# Fitting a nanobody to a UPF0102 protein

How does a binder grip a surface where oily side chains, charged groups and exposed backbone lie side by side? Burying the oily parts is favorable, but any polar group that loses its water needs a new partner. This is the problem posed by our site on UPF0102 protein E7326_03090, from Clostridia.

Target sequence: MSGSDIVRVGLLGEMIALAALRRKGMKLVCRRYRGGSGEIDLVMQDGKTLVFTEVKYRPMGRVGDGLHAVMQDKRRRLRSAAAHYLAAHPGQLADVRFDCVEVTRAGIRHVKNAF

Starting nanobody: QVQLVESGGGLVQAGGSLRLSCAVSGRLSDNYAVGWFRQAPGKEREFVATILVFANYTLYADSVKGRFTISRDTAKNMVFLQMNSLKIEDTALYYCAVRQSPNYGLLRSPELASYWGQGTQVTVSS

This is the structural model for those sequences.
């Protein structure tokens, strides 16, 4: 499996997630923001709430059973990148939220306040 | 349960400085905000400053911007309000408050607060 195929597959999942979030009335702020010790797949605006979004692309519908430790490290990295984003974009923010969007063959699952 | 204890209030001349402290105790995660509010006689409680602790992201009321600084000591669960260039109109009972919610929201208005301290009096004389 080439690195090019892995990147292309990840981009498809993000595009699907973005389309779904836009259908819910959320607006894209930026994609693949890198800062601090991490990366944010999608930064979205949901009304007055700034939403840092992780996209999980699972085209084969597999369950990630032993991912609790991975989720804690991902949470830490996501919060680090979000803190960096907020420092670089001072302004009047009401709320901040961390969401997860899971994209599978069966559909899309959007979990608010996932982290 | 969370407890908040303010300290550092007192009497100070106009142009002077005070440092308020808020000790935050109890079970806390990094998904909360701390806010300072004040209430002058005959007025409603008003927002002064807030900090979103996971990001050290701060916001100030226009009336105190440039004069007051909110900060925290993560190791001791302490939040501070450094008040410089104090004016007579800063005279008020100052409250520390915490917002704890599933969102990582700033604490910009009193109705969002989950917990309140008892308040510490700041009196600025001419």
């Amino acid at each position: 499996m080439s690195g090019s195929d892995i990147v292309r597959v990840g981009l498809l999942g993000e595009m699907i997630a973005l389309a779904a979030l836009r259908r819910k009335g959320m607006k894209l702020v930026c994609r693949r923001y890198r800062g601090g010790s991490g990366e944010i797949d999608l930064v979205m605006q949901d009304g007055k709430t700034l939403v840092f979004t992780e996209v999980k692309y699972r085209p084969m519908g597999r369950v990630g059973d032993g991912l609790h430790a991975v989720m804690q490290d991902k949470r830490r990295r996501l919060r680090s990148a979000a803190a960096h984003y907020l420092a670089a974009h001072p302004g009047q923010l009401a709320d901040v939220r961390f969401d997860c969007v899971e994209v599978t063959r069966a559909g899309i699952r959007h979990v608010k306040n996932a982290f | 349960q969370v407890q908040l204890v303010e300290s550092g209030g007192g009497l100070v001349q106009a142009g002077g400085s005070l440092r308020l402290s808020c000790a935050v105790s109890g079970r806390l995660s990094d998904n909360y905000a701390v806010g300072w509010f004040r209430q002058a006689p005959g007025k409603e409680r008003e927002f002064v400053a807030t900090i979103l602790v996971f990001a050290n992201y701060t916001l100030y009321a226009d009336s105190v911007k440039g004069r007051f600084t909110i900060s925290r000591d993560t190791a001791k669960n302490m939040v501070f309000l450094q008040m410089n260039s104090l004016k007579i109109e800063d005279t008020a009972l100052y409250y520390c408050a915490v917002r704890q919610s599933p969102n990582y929201g700033l604490l910009r208005s009193p109705e969002l607060a989950s917990y309140w301290g008892q308040g510490t009096q700041v009196t600025v004389s001419s």

Every structure and binding outcome here comes from computation rather than experiment. Residues are numbered sequentially along each chain, not by an antibody scheme.

The nanobody begins with its binding loops, CDR1, CDR2 and CDR3, all touching the target. Each step makes substitutions in the reference, meaning the best binder so far, and is judged against it.

## Step 1

Q: What happens to binding with Tyr57→Arg + Tyr104→Leu? In CDR2, Tyr57 touches target Leu86 and Leu93 and hydrogen-bonds to the Gly91 backbone. In CDR3, Tyr104 lies against target Arg79, Val96 and Phe98, hydrogen-bonding to Arg79 and, backbone to backbone, to Val96.

A: Predicted binding improves greatly, and this becomes the reference. Arg57 rests on target Leu86 and hydrogen-bonds to the loop backbone at His89, Pro90 and Gln92, whose carbonyls probably suit arginine's donor groups. Leu104 keeps target Val96 and Phe98 but releases Arg79. Binder Asn31 and Asn103 gain hydrogen bonds to target Arg79 and Thr49, respectively. This step cannot divide the credit between the substitutions.

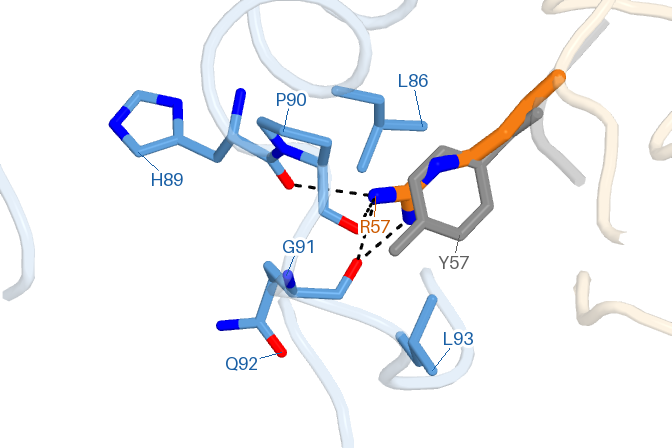
Tyr57→Arg near target Leu86 and His89 through Leu93, with the old side chain gray, the new one orange and target residues blue. Throughout, dashed lines are the polar contacts of just the one model drawn; the text counts only contacts that most of the models share.

## Step 2

Q: Pro110, in CDR3, has no lasting contact with the target. If the reference acquires Pro110→Glu, which way does binding move?

A: Probably nowhere; the prediction stays flat and the reference stands. Glutamate also stays clear of the target, which likely explains the indifference.

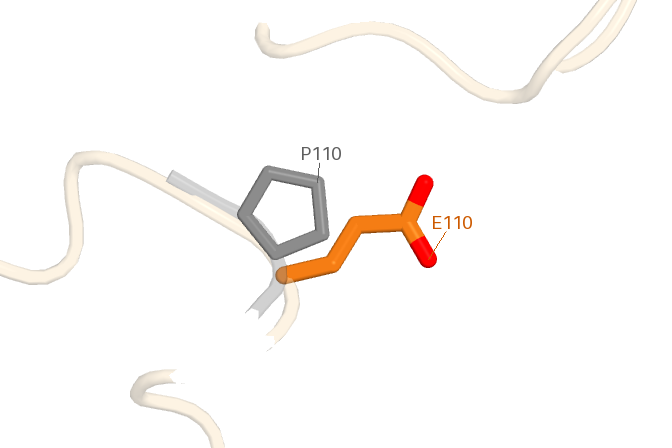
Pro110→Glu, with no target residue close enough to draw.

## Step 3

Q: In CDR3, Pro102 grazes target Asn113, while Leu104 lies on target Val96 and Phe98. How does Pro102→Tyr + Leu104→Lys look for binding?

A: Very poor; predicted binding drops sharply. The variant cannot be placed reliably on the target. Putting lysine's charge against an oily patch may be costly, though losing proline's stiffness could also matter.

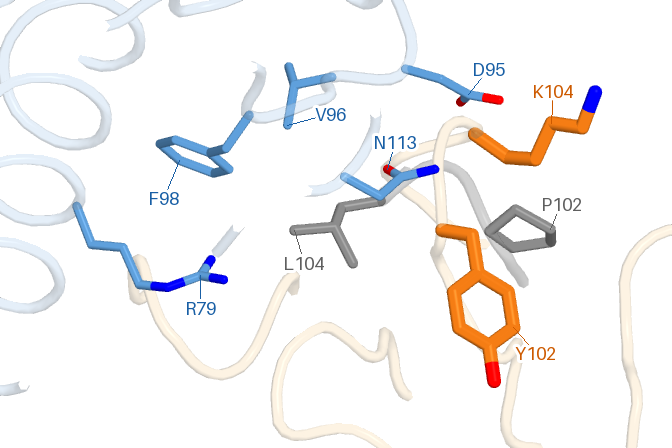
Leu104→Lys + Pro102→Tyr overlaid on the reference pose, near target Val96, Phe98 and Asn113.

## Step 4

Q: Ala55 in CDR2 touches target Ala83, Pro102 grazes target Asn113, and Asn103 bonds to target Thr49 while leaning on Asp95. What happens with Ala55→Ser + Pro102→Ala + Asn103→Gly?

A: Binding is predicted to deteriorate badly, and no dependable arrangement emerges. A floppier CDR3, the loss of asparagine's contacts or a hydroxyl in a nonpolar spot could each contribute.

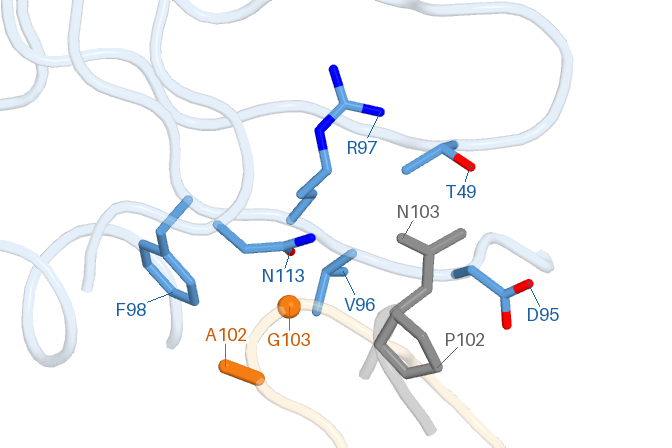
Asn103→Gly + Pro102→Ala near target Thr49, Asp95 and Asn113.

## Step 5

Q: Arg57 holds target Leu86 and the backbone of the following loop. Suppose the reference acquires Arg57→Tyr: where does binding go?

A: Far downward in the prediction, with the binder's placement uncertain. This single reversal shows that arginine matters alongside Leu104, probably through its hydrogen bonds to the target backbone.

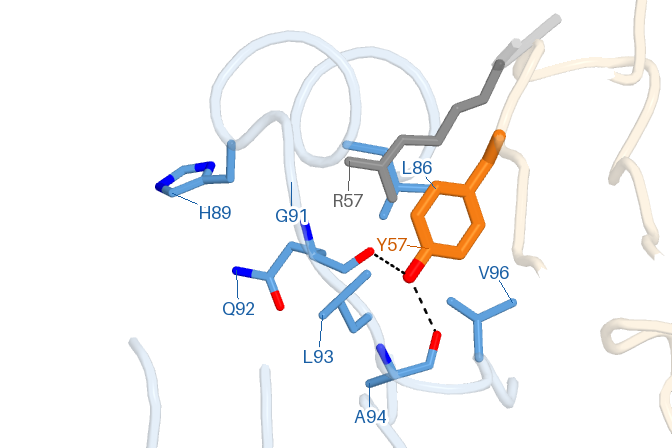
Arg57→Tyr near target Leu86, His89, Gly91 and Gln92.

## Step 6

Q: Leu104 sits on target Val96 and Phe98, and Pro110 has no regular partner. How does Leu104→Phe + Pro110→Glu look?

A: Unremarkable, with computed binding about unchanged, so the reference stays. Phe104 keeps the backbone bond to target Val96 without leucine's packing, and binder Asn103 loses its bond to target Thr49. These losses do not explain the level result.

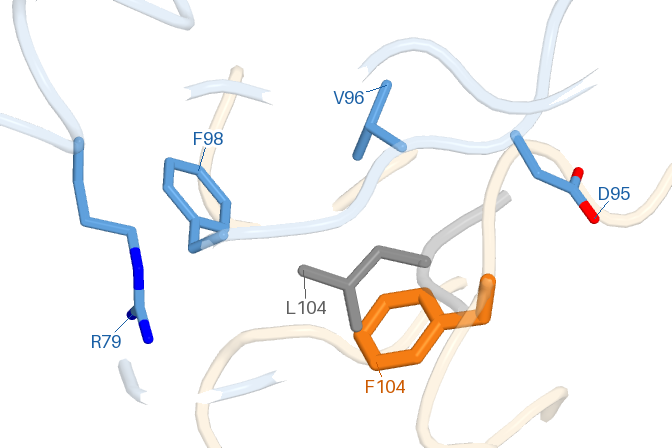
Leu104→Phe near target Arg79, Asp95, Val96 and Phe98.

## Step 7

Q: Tyr32, in CDR1, makes no persistent contact with the target. What happens when the binder carries Tyr32→Arg?

A: Predicted binding improves, and Arg32 joins the reference. It makes no persistent contact either, so the contacts leave this gain unexplained.

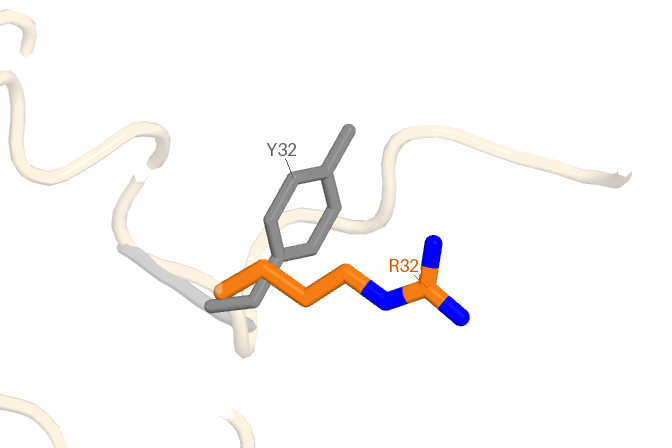
Tyr32→Arg, with no target residue near enough to show.

## Step 8

Q: Within CDR3, Leu104 rests on target Val96 and Phe98, Leu106 brushes target Leu93 and Asp95, and Leu112 has no steady partner. Given Leu104→Phe + Leu106→Phe + Leu112→Glu, which way does binding move?

A: Upward, by the prediction, and all three substitutions are carried forward. Phe104 covers target Arg79, Val96 and Phe98, keeping the backbone bond, while Phe106 settles on target Leu93. The bonds from binder Asn31 to target Arg79 and from binder Arg57 to target His89 disappear, and Arg32 now lies near the target's like-charged Arg79. Broader aromatic packing may outweigh these costs, but no substitution is isolated, and Phe104 brings no evident gain in step 6.

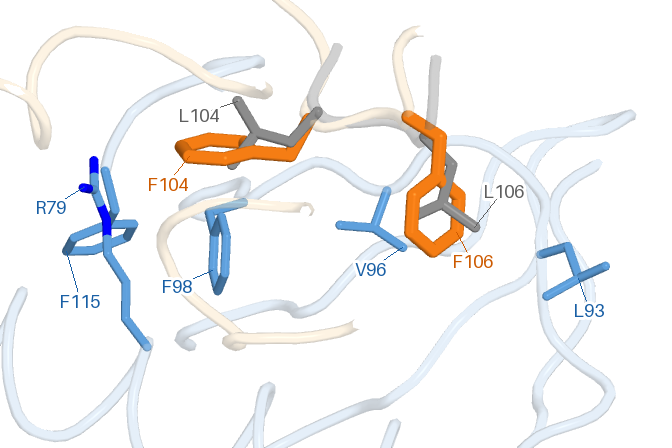
Leu104→Phe + Leu106→Phe near target Arg79, Leu93, Val96 and Phe98.

## Step 9

Q: Phe54, in CDR2, spans the target's helix (Arg79, Ala82, Ala83, Leu86) and strand (Val96, Phe98). How does Phe54→Leu look?

A: Very poor; modelled binding falls steeply, and no trustworthy pose is found. Leucine is oily too, so this spot probably needs the ring's size and flat shape.

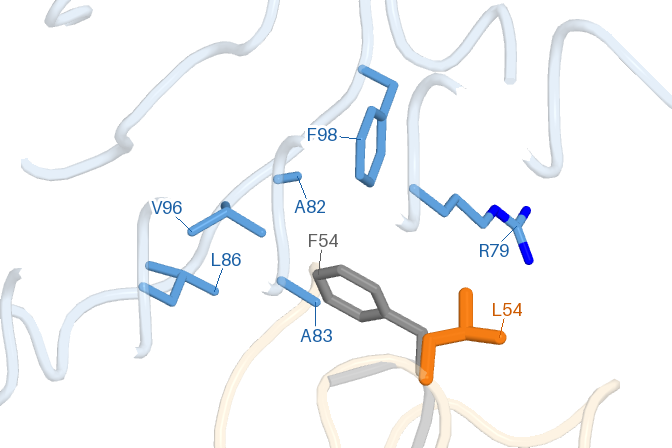
Phe54→Leu overlaid on the reference pose, near target Arg79, Ala82, Ala83, Leu86, Val96 and Phe98.

## Step 10

Q: Arg57 touches target Leu86 and bonds to the Pro90 and Gln92 backbone, while Phe106 leans on target Leu93. What happens with Arg57→Tyr + Phe106→Leu?

A: Binding is expected to deteriorate greatly. Tyr57 keeps target Leu86 but bonds to the Gly91 backbone instead. Leu106 still meets target Leu93, although binder Leu59 no longer does. Step 5 makes losing arginine the likelier cause, without clearing the other substitution.

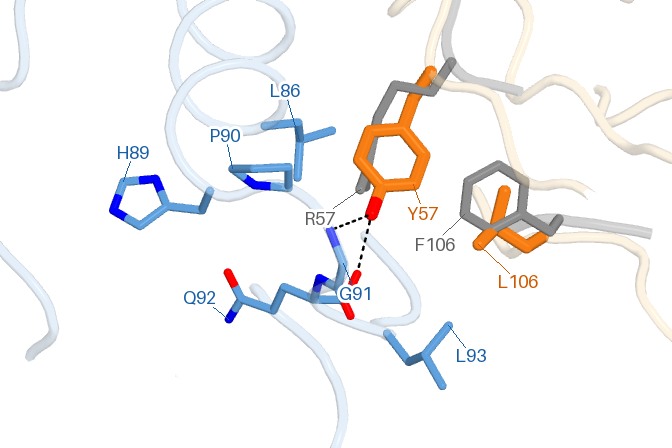
Arg57→Tyr + Phe106→Leu near target Leu86 and His89 through Leu93.

## Step 11

Q: In CDR3, Pro102 skims target Asn113, Phe104 covers target Arg79, Val96 and Phe98, and Arg108 brushes target Leu93. With Pro102→Lys + Phe104→Met + Arg108→Leu, where does binding go?

A: Steeply downward, as computed. Lys102 still skims target Asn113, Met104 keeps the strand contacts but loses target Arg79, and Leu108 finds no steady partner. Losing the ring may hurt, but the effects cannot be separated.

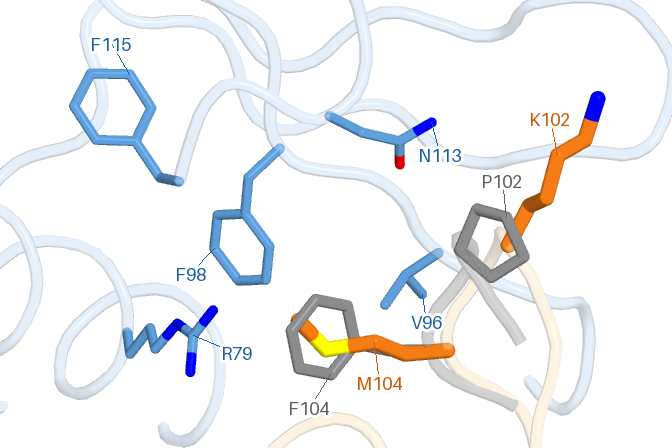
Phe104→Met + Pro102→Lys near target Arg79, Val96, Phe98 and Asn113.

## Step 12

Q: Phe104 lies against target Arg79, Val96 and Phe98, with a backbone bond to Val96. How does Phe104→Trp look?

A: Very poor; predicted binding is much weaker. Tryptophan keeps the same partners, so the contacts offer no explanation. Perhaps the larger ring fits less comfortably.

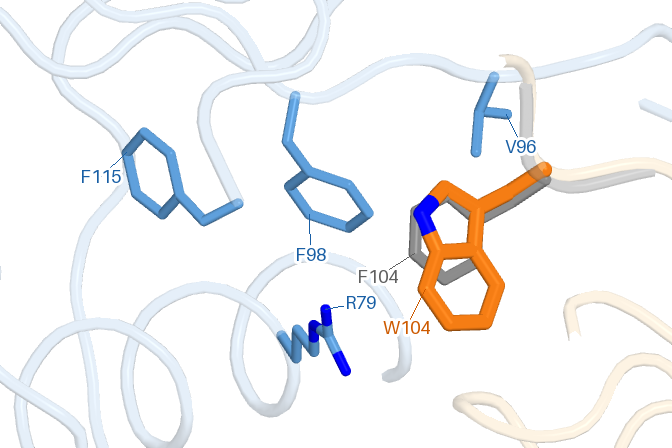
Phe104→Trp near target Arg79, Val96, Phe98 and Phe115.

## Step 13

Q: Ala55 meets target Ala83, and Arg57 holds target Leu86, Pro90 and Gln92. What happens when the binder carries Ala55→Val + Arg57→Gly?

A: Modelled binding deteriorates severely, leaving no convincing placement. Glycine has no side chain to reach the target loop, and branched valine may crowd the helix. Either could be responsible.

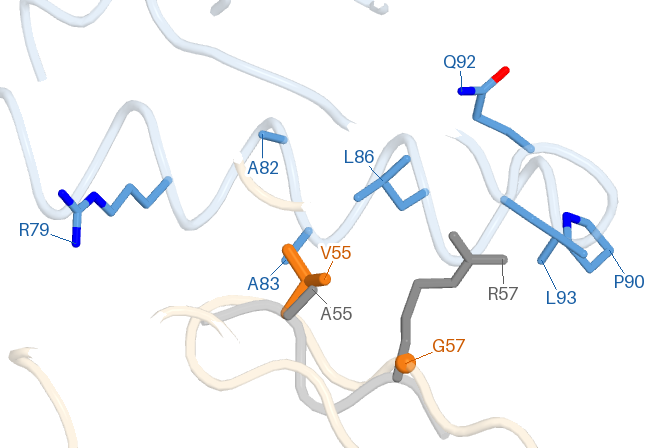
Arg57→Gly + Ala55→Val overlaid on the reference pose, near target Ala83, Leu86, Pro90 and Gln92.

## Step 14

Q: Arg57 rests on target Leu86 and bonds to Pro90 and Gln92. If the present reference acquires Arg57→Tyr alone, which way does binding move?

A: Far downward, the prediction says. Tyr57 retains only a bond to the target's Gln92 backbone. Binder Phe54 also loses target Leu86, and binder Asn103 loses target Asp95, which suggests that arginine helps seat the wider interface.

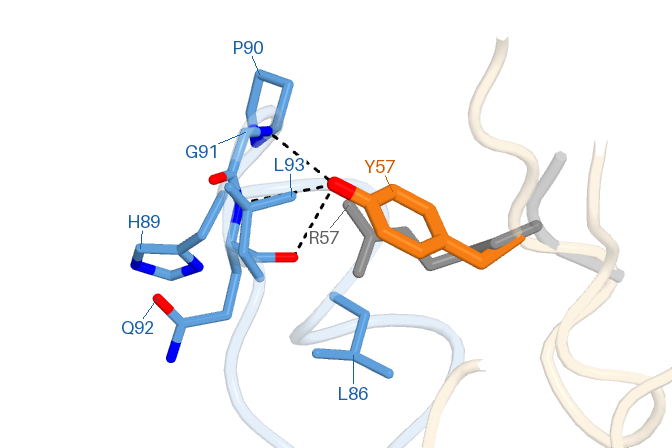
Arg57→Tyr near target Leu86, Pro90 and Gln92.

## Step 15

Q: Pro102 grazes target Asn113, Asn103 leans on target Asp95, and Phe104 covers target Arg79, Val96 and Phe98. How does Pro102→Ala + Asn103→Asp + Phe104→Tyr look?

A: Very poor; computed binding declines sharply. Yet Ala102 rests on target Asn113, Tyr104 adds a hydrogen bond to target Arg79, and binder Phe106 gains a backbone bond to target Asp95. Asp103 leaves that aspartate, whose salt bridge switches from binder Arg99 to Arg108. Repulsion between the two acids may drive the rearrangement. New contacts alone do not guarantee a better prediction.

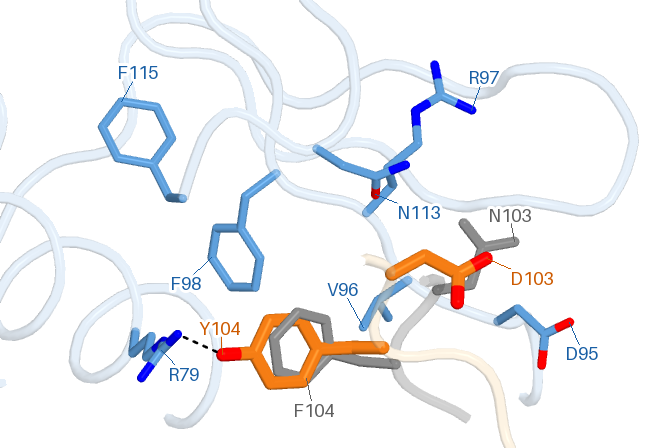
Phe104→Tyr + Asn103→Asp near target Arg79, Asp95, Val96 and Asn113.

## Step 16

Q: In CDR2, Phe54 bridges the target's helix and strand, and Leu59 touches target Leu93. What happens with Phe54→Tyr + Leu59→Tyr?

A: Binding is predicted to weaken greatly, and the complex has no reliable geometry. Burying a hydroxyl at position 54 could be costly, as could extra bulk at 59.

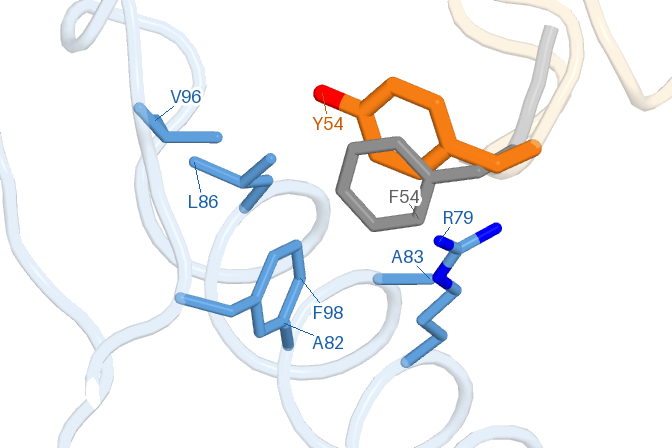
Phe54→Tyr overlaid on the reference pose, near target Ala82, Leu86, Val96 and Phe98.

## Step 17

Q: Phe54 nestles among target Arg79, Ala82, Ala83, Leu86, Val96 and Phe98. Imagine the reference with Phe54→Pro: where does binding go?

A: Far downward in the model, with no credible pose. Proline probably leaves the ring's space unfilled and may distort CDR2.

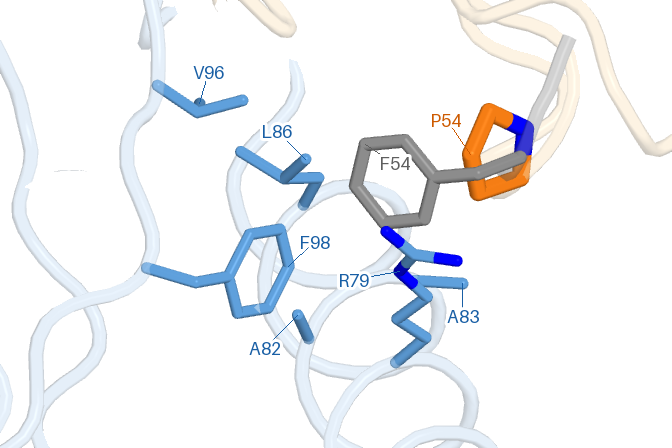
Phe54→Pro near target Arg79, Ala83, Leu86 and Phe98.

## Step 18

Q: Pro102 skims target Asn113, Phe104 covers target Arg79, Val96 and Phe98, and Phe106 rests on target Leu93. How does Pro102→Arg + Phe104→Met + Phe106→Leu look?

A: Poor; predicted binding deteriorates. Arg102 and Met104 keep their predecessors' partners, but Leu106 only brushes target Leu93, and binder Leu59 loses it. Hydrogen bonds to target Arg79, His89 and Thr49 return, and binder Arg32 is no longer close to target Arg79. Thinner packing around target Leu93 may outweigh those gains, though no single substitution can be blamed.

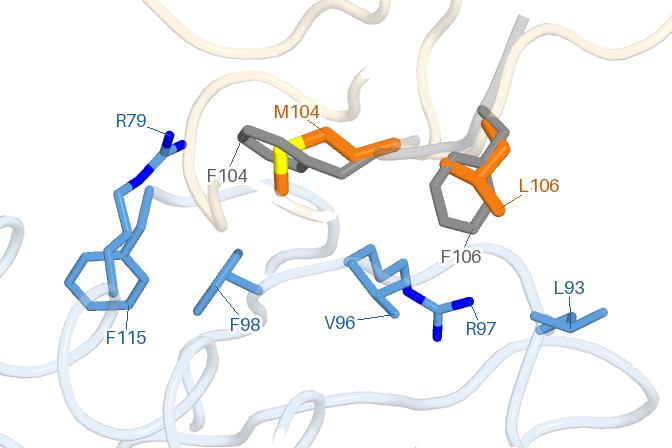
Phe104→Met + Phe106→Leu near target Arg79, Leu93, Val96 and Phe98.

## What this target wants

The best design is the reference from step 8, predicted to bind far better than the start. It carries Tyr32→Arg + Tyr57→Arg + Tyr104→Phe + Leu106→Phe + Leu112→Glu.

Final sequence: QVQLVESGGGLVQAGGSLRLSCAVSGRLSDNRAVGWFRQAPGKEREFVATILVFANRTLYADSVKGRFTISRDTAKNMVFLQMNSLKIEDTALYYCAVRQSPNFGFLRSPEEASYWGQGTQVTVSS

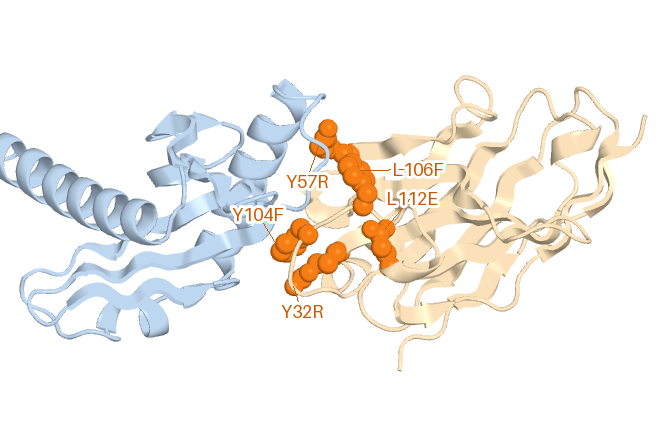
The final complex, with the target pale blue, the binder pale orange and side chains that differ from the start as orange spheres.

The predictions favor phenylalanine at binder positions 54 and 104, both lying against target Arg79, Val96 and Phe98, with the backbone of 104 bonded to Val96. They also favor arginine at 57, which reaches across target Leu86 to the backbone of Pro90 and Gln92.

The supporting positions are less certain, because they change only in combination or not at all. The favored design has small Ala55 against target Ala83, oily Leu59 and Phe106 around target Leu93, and neutral Asn103 and positive Arg99 beside target Asp95. Binder Arg32 helps for reasons the contacts do not reveal, and position 110 tolerates glutamate.

The predictions disfavor leucine or proline at binder position 54, tyrosine at 57 and tryptophan at 104. More tentatively, they argue against a hydroxyl at 54, a charge at 104 and an acid at 103. Overall, they favor well-fitted rings on the target's oily patch and a long hydrogen-bond donor at the neighboring loop.